Notes on a minibinder for the SLH domain of alr4550

A phenylalanine stood at the middle of the site, with leucines nearby and arginines and a loop tryptophan around the rim. It belonged to the target, the SLH domain of the uncharacterized Nostoc sp. protein alr4550. Every structure and every effect of a sequence change described here was inferred from structure prediction, and nothing was measured.

Target sequence: SVSQFSDVQPTDWAFQALQSLVERYGCIAGYPNGTYRGNRALTRYEFAAGLNACLDRVNELIATA

Starting binder, 80 residues: MTERERRKEYIYNILEEVAEHYIAVAEARAEAAGDDDDDDNAYFDADVHEDDDDPNVLVLTVYYEFDGEPDYVTFRVRID

In silico complex, binder last:
Amino acid sequence: SVSQFSDVQPTDWAFQALQSLVERYGCIAGYPNGTYRGNRALTRYEFAAGLNACLDRVNELIATA
Amino acid sequence: MTERERRKEYIYNILEEVAEHYIAVAEARAEAAGDDDDDDNAYFDADVHEDDDDPNVLVLTVYYEFDGEPDYVTFRVRID
Repeated sequence: SVSQFSDVQPTDWAFQALQSLVERYGCIAGYPNGTYRGNRALTRYEFAAGLNACLDRVNELIATA
Repeated sequence: MTERERRKEYIYNILEEVAEHYIAVAEARAEAAGDDDDDDNAYFDADVHEDDDDPNVLVLTVYYEFDGEPDYVTFRVRID
């Protein structure tokens, strides 16, 4: 659940997008301290690596559907 | 609509939604970091289309630009 992240608020404009990725697709993981760290911009590598990891999870979902 | 067409639409919509939502989250992080100026350090766009050679493959391409340097990632998924 997206509610597990102590630094994420329902009023954030991207909250629903984050909620979808976490809850519907299971493709976003937080940090061990229970935060998403949404106040830090992604690097090029983090963006590409995170997106690839997310899509691998989506592909698993598609394969079982 | 055939089962193949239904599955293609299903996968197409998932890829589009995931790309759209991932981009939205990345944009929100950039905005929240407070490092947002006119020559912006980040830009994103996405496209989903059938593979030119294999109609049973959908290709998602996500375009992004950090610090004025453009790049892209492609992801391929089979619909059959």

The binder met the target with its first helix and three strands. From the helix, Tyr22 reached in among target Leu21, Phe47 and Leu51, while the strands covered the target helix carrying Phe47 and Leu55. Each mutant was made from the running best, initially this starting design.

Judged against the running best, H21S+A24Y+L60Y had a predicted hold that was neither firmer nor looser. Binder Ser21 still touched target Ala17 and Leu21 but lacked the histidine's hydrogen bond to Ser20. Binder Tyr24 settled on target Ala17, while Tyr60 gave up the leucine's contact with target Leu55. Gains and losses may have cancelled, and the mutant was set aside.

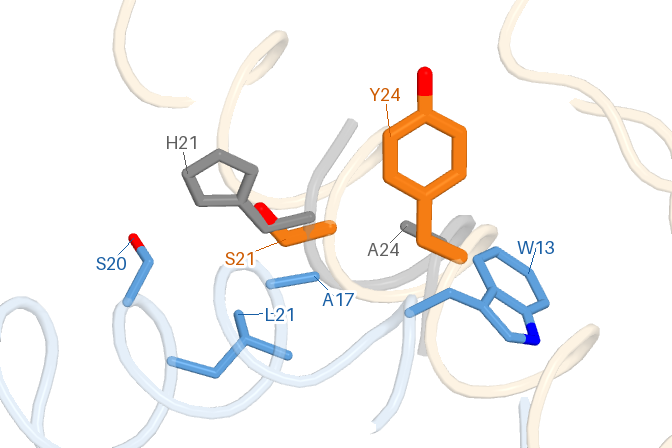
H21S and A24Y beside target Trp13, Ala17, Ser20 and Leu21, with old side chains gray, new ones orange and target residues blue. These views use one predicted model apiece and draw its polar contacts as dashes; the discussion ignores those that don't recur across predictions.

A24W+R29E+F44L was predicted to make a far poorer binder and was dropped. The mutant could not be placed reliably, so its contacts were unknown. Binder Arg29 had hydrogen-bonded to the target backbone at Arg37 and Arg40, which glutamate could not do as a donor. The bulky tryptophan, or the loss of binder Phe44 from against target Phe47, could also have contributed.

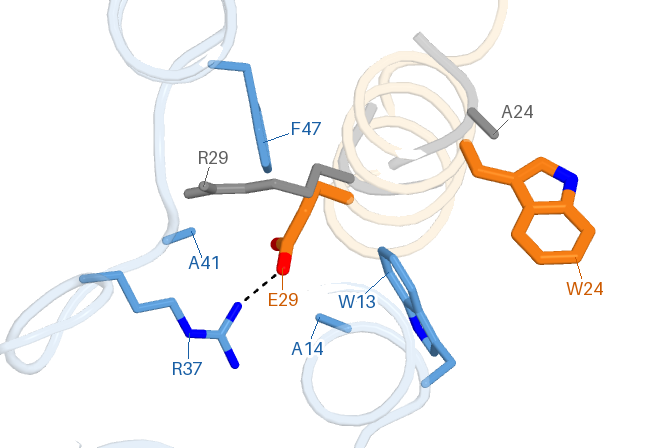
R29E and A24W, with the old binder overlaid on the new pose, near target Trp13, Ala14, Arg37, Ala41 and Phe47.

The H21F+A28L+F44W mutant, set against the running best, was modelled as a far weaker binder and was discarded. Its placement was also uncertain. Each replacement enlarged a side chain already touching the target: binder His21 at target Ser20, Ala28 at target Trp13, and Phe44 at target Phe47. Crowding was plausible, though no single replacement could be blamed.

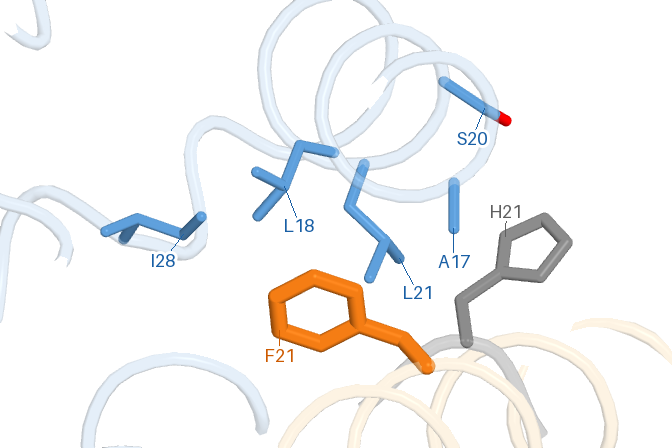
H21F with target Ala17, Leu18, Ser20, Leu21 and Ile28.

The prediction for Y22H was essentially unaltered binding, and the tyrosine stayed. Binder Tyr22 had hydrogen-bonded to the backbone of target Phe47 and Leu51. The histidine lost those bonds but lay against target Leu21, Gly50, Leu51 and Cys54, suggesting that a ring filling this pocket mattered more than the hydroxyl.

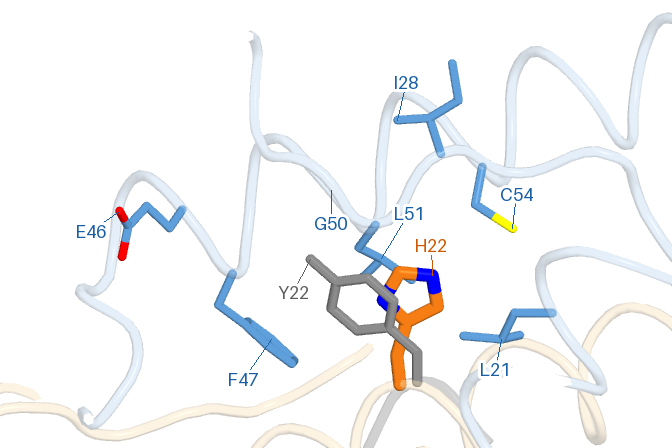
Y22H among target Leu21, Ile28, Glu46, Phe47, Gly50, Leu51 and Cys54.

With F66M, the computed hold on the target was slightly firmer, and this mutant became the running best. Binder Phe66 had rested on target Thr43, Arg44 and Phe47, and the methionine kept Arg44 and Phe47. A flexible side chain may have fitted more easily, but the contacts did not explain the small gain.

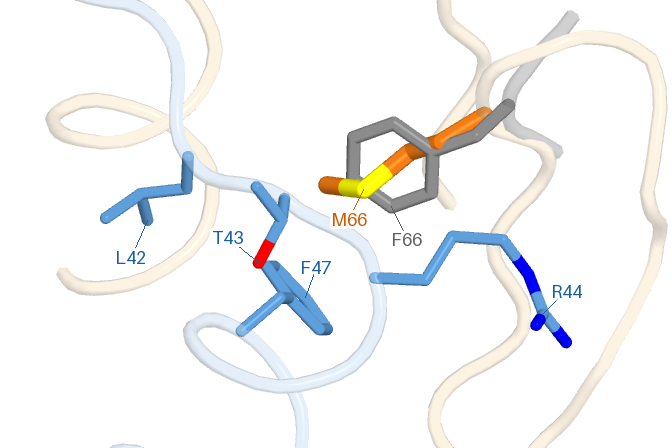
F66M beside target Leu42, Thr43, Arg44 and Phe47.

Against the running best, A30L+Y64F+F75R was predicted to give a better binder, and it was carried forward. Binder Phe75 had lain on target Leu55 and Asn59. Arginine kept the Leu55 contact and added hydrogen bonds to target Asn52 and a salt bridge to Asp56, its long stem and charged tip apparently suiting a greasy patch with a polar edge. Binder Leu30 newly reached target Leu42, and Phe64 stayed on target Arg44 and Phe47. The credit could not be divided.

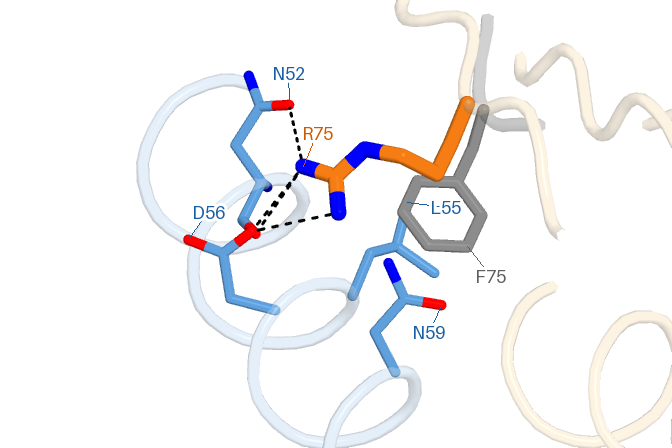
F75R with target Asn52, Leu55, Asp56 and Asn59.

The H21N mutant was a slightly stronger binder in the prediction and took over as the running best. Like the histidine, binder Asn21 touched target Ala17 and Leu21 and hydrogen-bonded to Ser20. A compact amide may have made that bond more comfortably, although the contacts showed no clear cause.

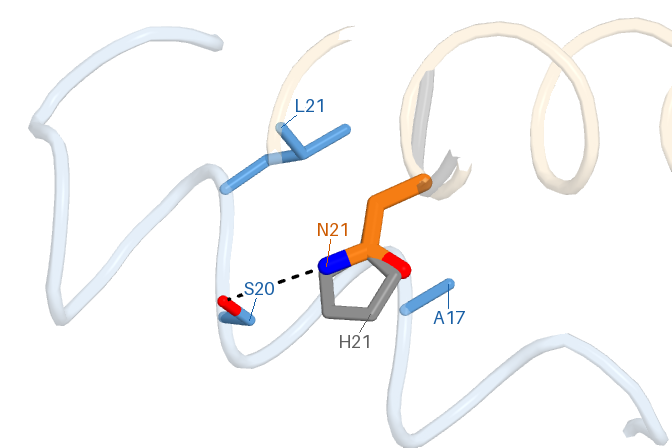
H21N beside target Ala17, Ser20 and Leu21.

Modelling of E17I returned about the same binding, so it was not kept. Binder Glu17 had formed a salt bridge with target Arg24 and hydrogen bonds with Ser20 and Tyr25. Isoleucine retained only the packing against Tyr25. The polar bonds may have been worth little at a position where water could compete for them.

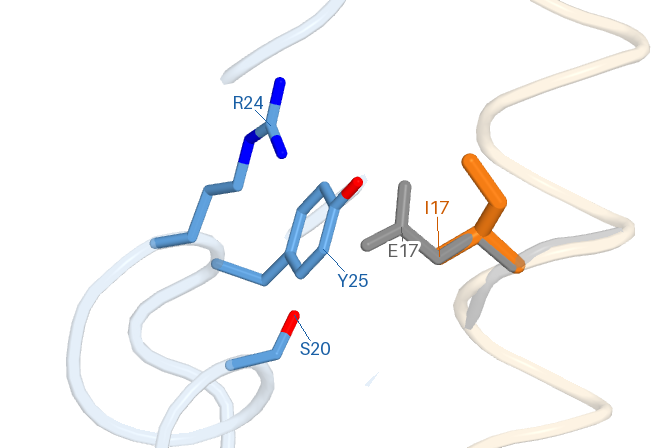
E17I with target Ser20, Arg24 and Tyr25.

Judged against the running best, Y10W+A24I had a firmer predicted hold, and both replacements were adopted. Binder Tyr10 had touched target Ala65, and the larger tryptophan also covered Ile62. Binder Ile24 spread across target Trp13, Ala14 and Ala17, where alanine had reached only Trp13. Added nonpolar contact at both ends of the site probably helped, in unknown shares.

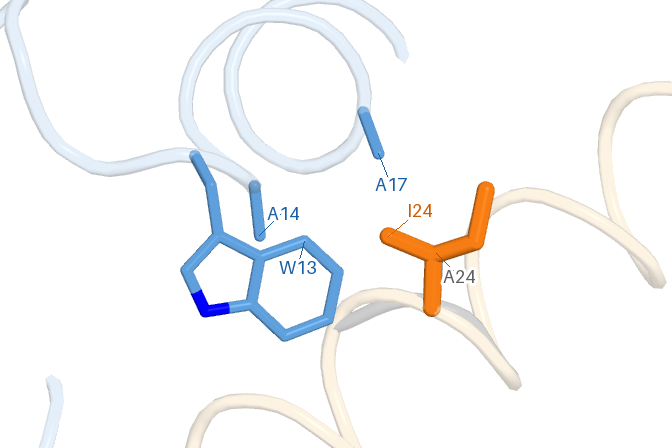
A24I beside target Trp13, Ala14 and Ala17.

E17D was predicted to leave binding much as it was, and the running best stood. The shorter binder Asp17 kept the salt bridge to target Arg24 and the hydrogen bond to Tyr25 but no longer bonded to Ser20. As with isoleucine, that bond appeared dispensable.

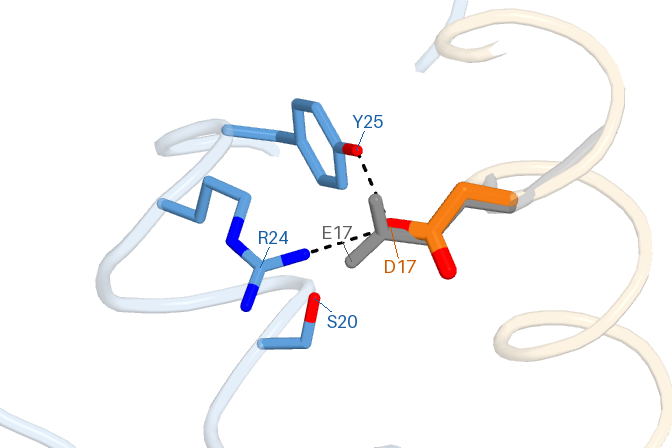
E17D with target Ser20, Arg24 and Tyr25.

The E17D+H49Y+D80N mutant, set against the running best, was computed to be a roughly equivalent binder and was not retained. Binder Asp17 again paired with target Arg24 and Tyr25. Binder positions 49, in a strand, and 80, at the chain's end, made no lasting target contact before or after, which fitted the flat result.

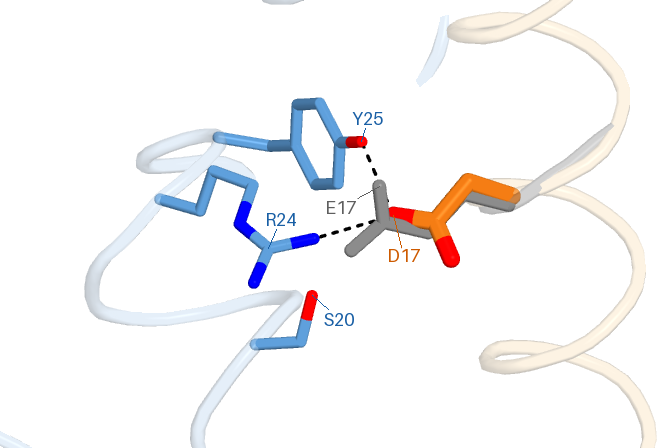
E17D in the combined mutant, beside target Ser20, Arg24 and Tyr25.

For V25D+R29D+F64T the prediction was impaired binding, and the mutant was dropped. Binder Asp25 put a charge among target Ala17, Leu18 and Leu21, probably at a cost despite a new backbone hydrogen bond. Binder Asp29 formed a salt bridge with target Arg37 but lost the arginine's bonds to target Tyr31, Glu46 and the loop backbone. Binder Thr64 kept target Phe47 and lost Arg44. Any of these could have hurt.

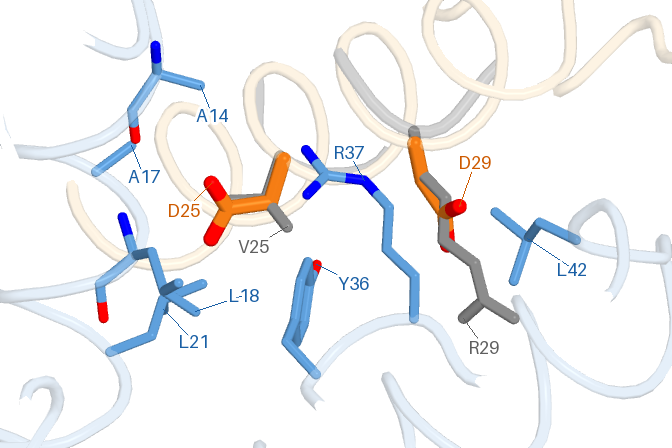
R29D and V25D among target Ala14, Ala17, Leu18, Leu21, Tyr36, Arg37 and Leu42.

The modelled hold of I14Y+E27M was looser than that of the running best, and neither replacement was kept. Binder Tyr14 lay on target Tyr25, as isoleucine had, and Met27 rested on target Trp13, which glutamate had only grazed. These contacts did not explain the decline. Elsewhere, binder Glu17 and Tyr22 lost hydrogen bonds to target Ser20 and Leu51, perhaps a sign that the helix had shifted.

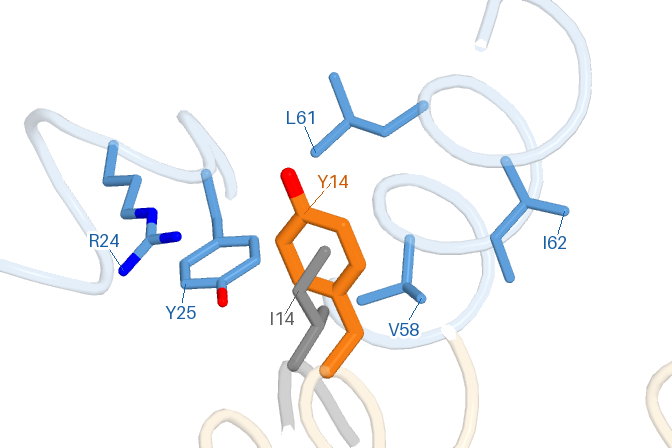
I14Y with target Arg24, Tyr25, Val58, Leu61 and Ile62.

R75K was predicted to leave the binder about as good as before, so arginine remained. Binder Lys75 lost the hydrogen bonds to target Asn52 but kept the Leu55 contact and the Asp56 salt bridge, and also touched Asn59. A long, positively charged side chain seemed sufficient here.

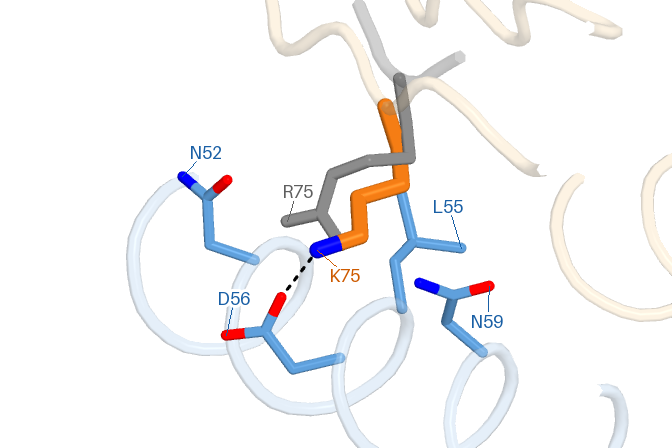
R75K beside target Asn52, Leu55, Asp56 and Asn59.

The W10Q+V25A+F64D mutant was a weaker binder in the model and was set aside. Binder Gln10 lost the tryptophan's contacts with target Ile62 and Ala65. Binder Ala25 still touched target Leu18 but no longer Ala17 or Leu21. Binder Asp64 gained a salt bridge to target Arg44 while bringing a charge against Phe47. All the replacements removed nonpolar surface, a likely shared cause.

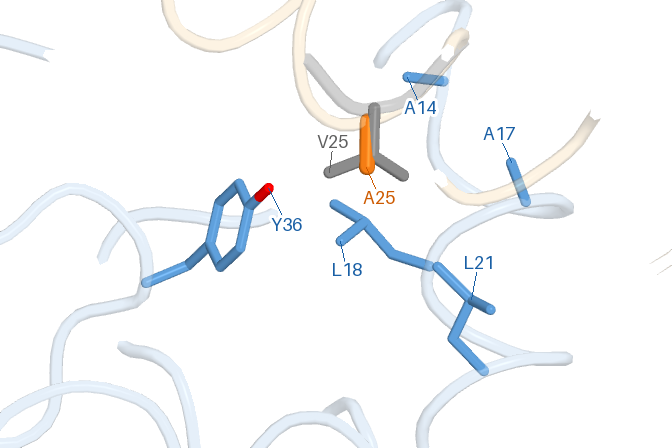
V25A among target Ala14, Ala17, Leu18, Leu21 and Tyr36.

Modelling of E3R+I24A+M66F showed essentially unaltered binding, and the running best was unchanged. Binder position 3 stayed clear of the target, Ala24 gave up target Ala14 and Ala17, and Phe66 touched the same residues as methionine. Undoing these earlier replacements at no evident cost suggested that neither was essential, although a new salt bridge from binder Glu69 to target Arg44 may have compensated.

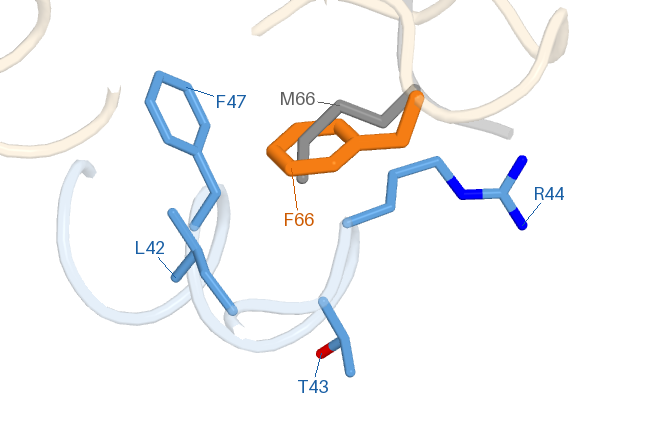
M66F with target Leu42, Thr43, Arg44 and Phe47.

Judged against the running best, R29Q had a slightly looser predicted hold and was not adopted. Binder Gln29 touched target Leu42 and hydrogen-bonded to Tyr36, but lost the arginine's salt bridge to target Glu46 and its bonds to Tyr31 and the backbone of Arg37 and Arg40. A neutral amide appeared to stand in for much, though not all, of what arginine supplied.

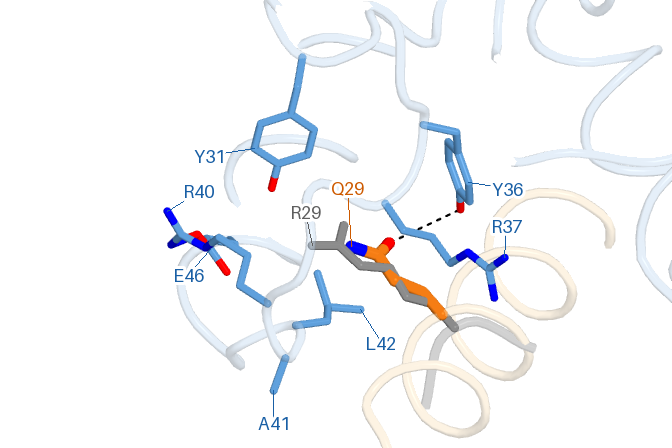
R29Q among target Tyr31, Tyr36, Arg37, Arg40, Ala41, Leu42 and Glu46.

The best design overall carried Y10W+H21N+A24I+A30L+Y64F+F66M+F75R. It was predicted to bind far better than the start, with moderate confidence in the modelled interface.

Final sequence: MTERERRKEWIYNILEEVAENYIIVAEARLEAAGDDDDDDNAYFDADVHEDDDDPNVLVLTVYFEMDGEPDYVTRRVRID

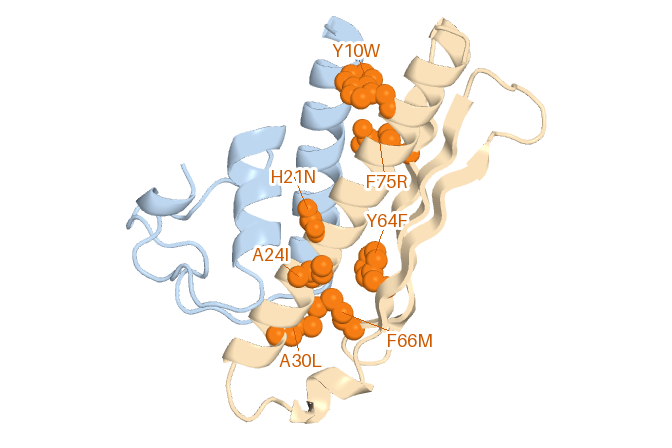
The whole final complex, with the target pale blue, the binder pale orange and side chains that differ from the start as orange spheres.

The predictions favored a nonpolar center on the binder: a ring at 22 for the pocket by target Leu21 and Leu51, valine at 25 against target Leu18, and phenylalanine at 64 with methionine or phenylalanine at 66 over target Phe47. They also favored wider nonpolar coverage, with binder Trp10 on target Ile62, Leu30 on target Leu42 and, less certainly, Ile24 on target Trp13, though each of these arrived with other replacements.

Around that center, the predictions favored arginine at binder position 29 for target Glu46 and the neighboring loop, arginine or lysine at 75 for target Asp56, and a compact polar residue at 21 near target Ser20. Binder position 17 tolerated either acid or isoleucine. The changes to avoid, all seen only in combinations, were acids at binder positions 25, 29 and 64, trimming the nonpolar side chains at 10 and 25, enlarging 21, 28 and 44 together, and pairing tyrosine at 14 with methionine at 27.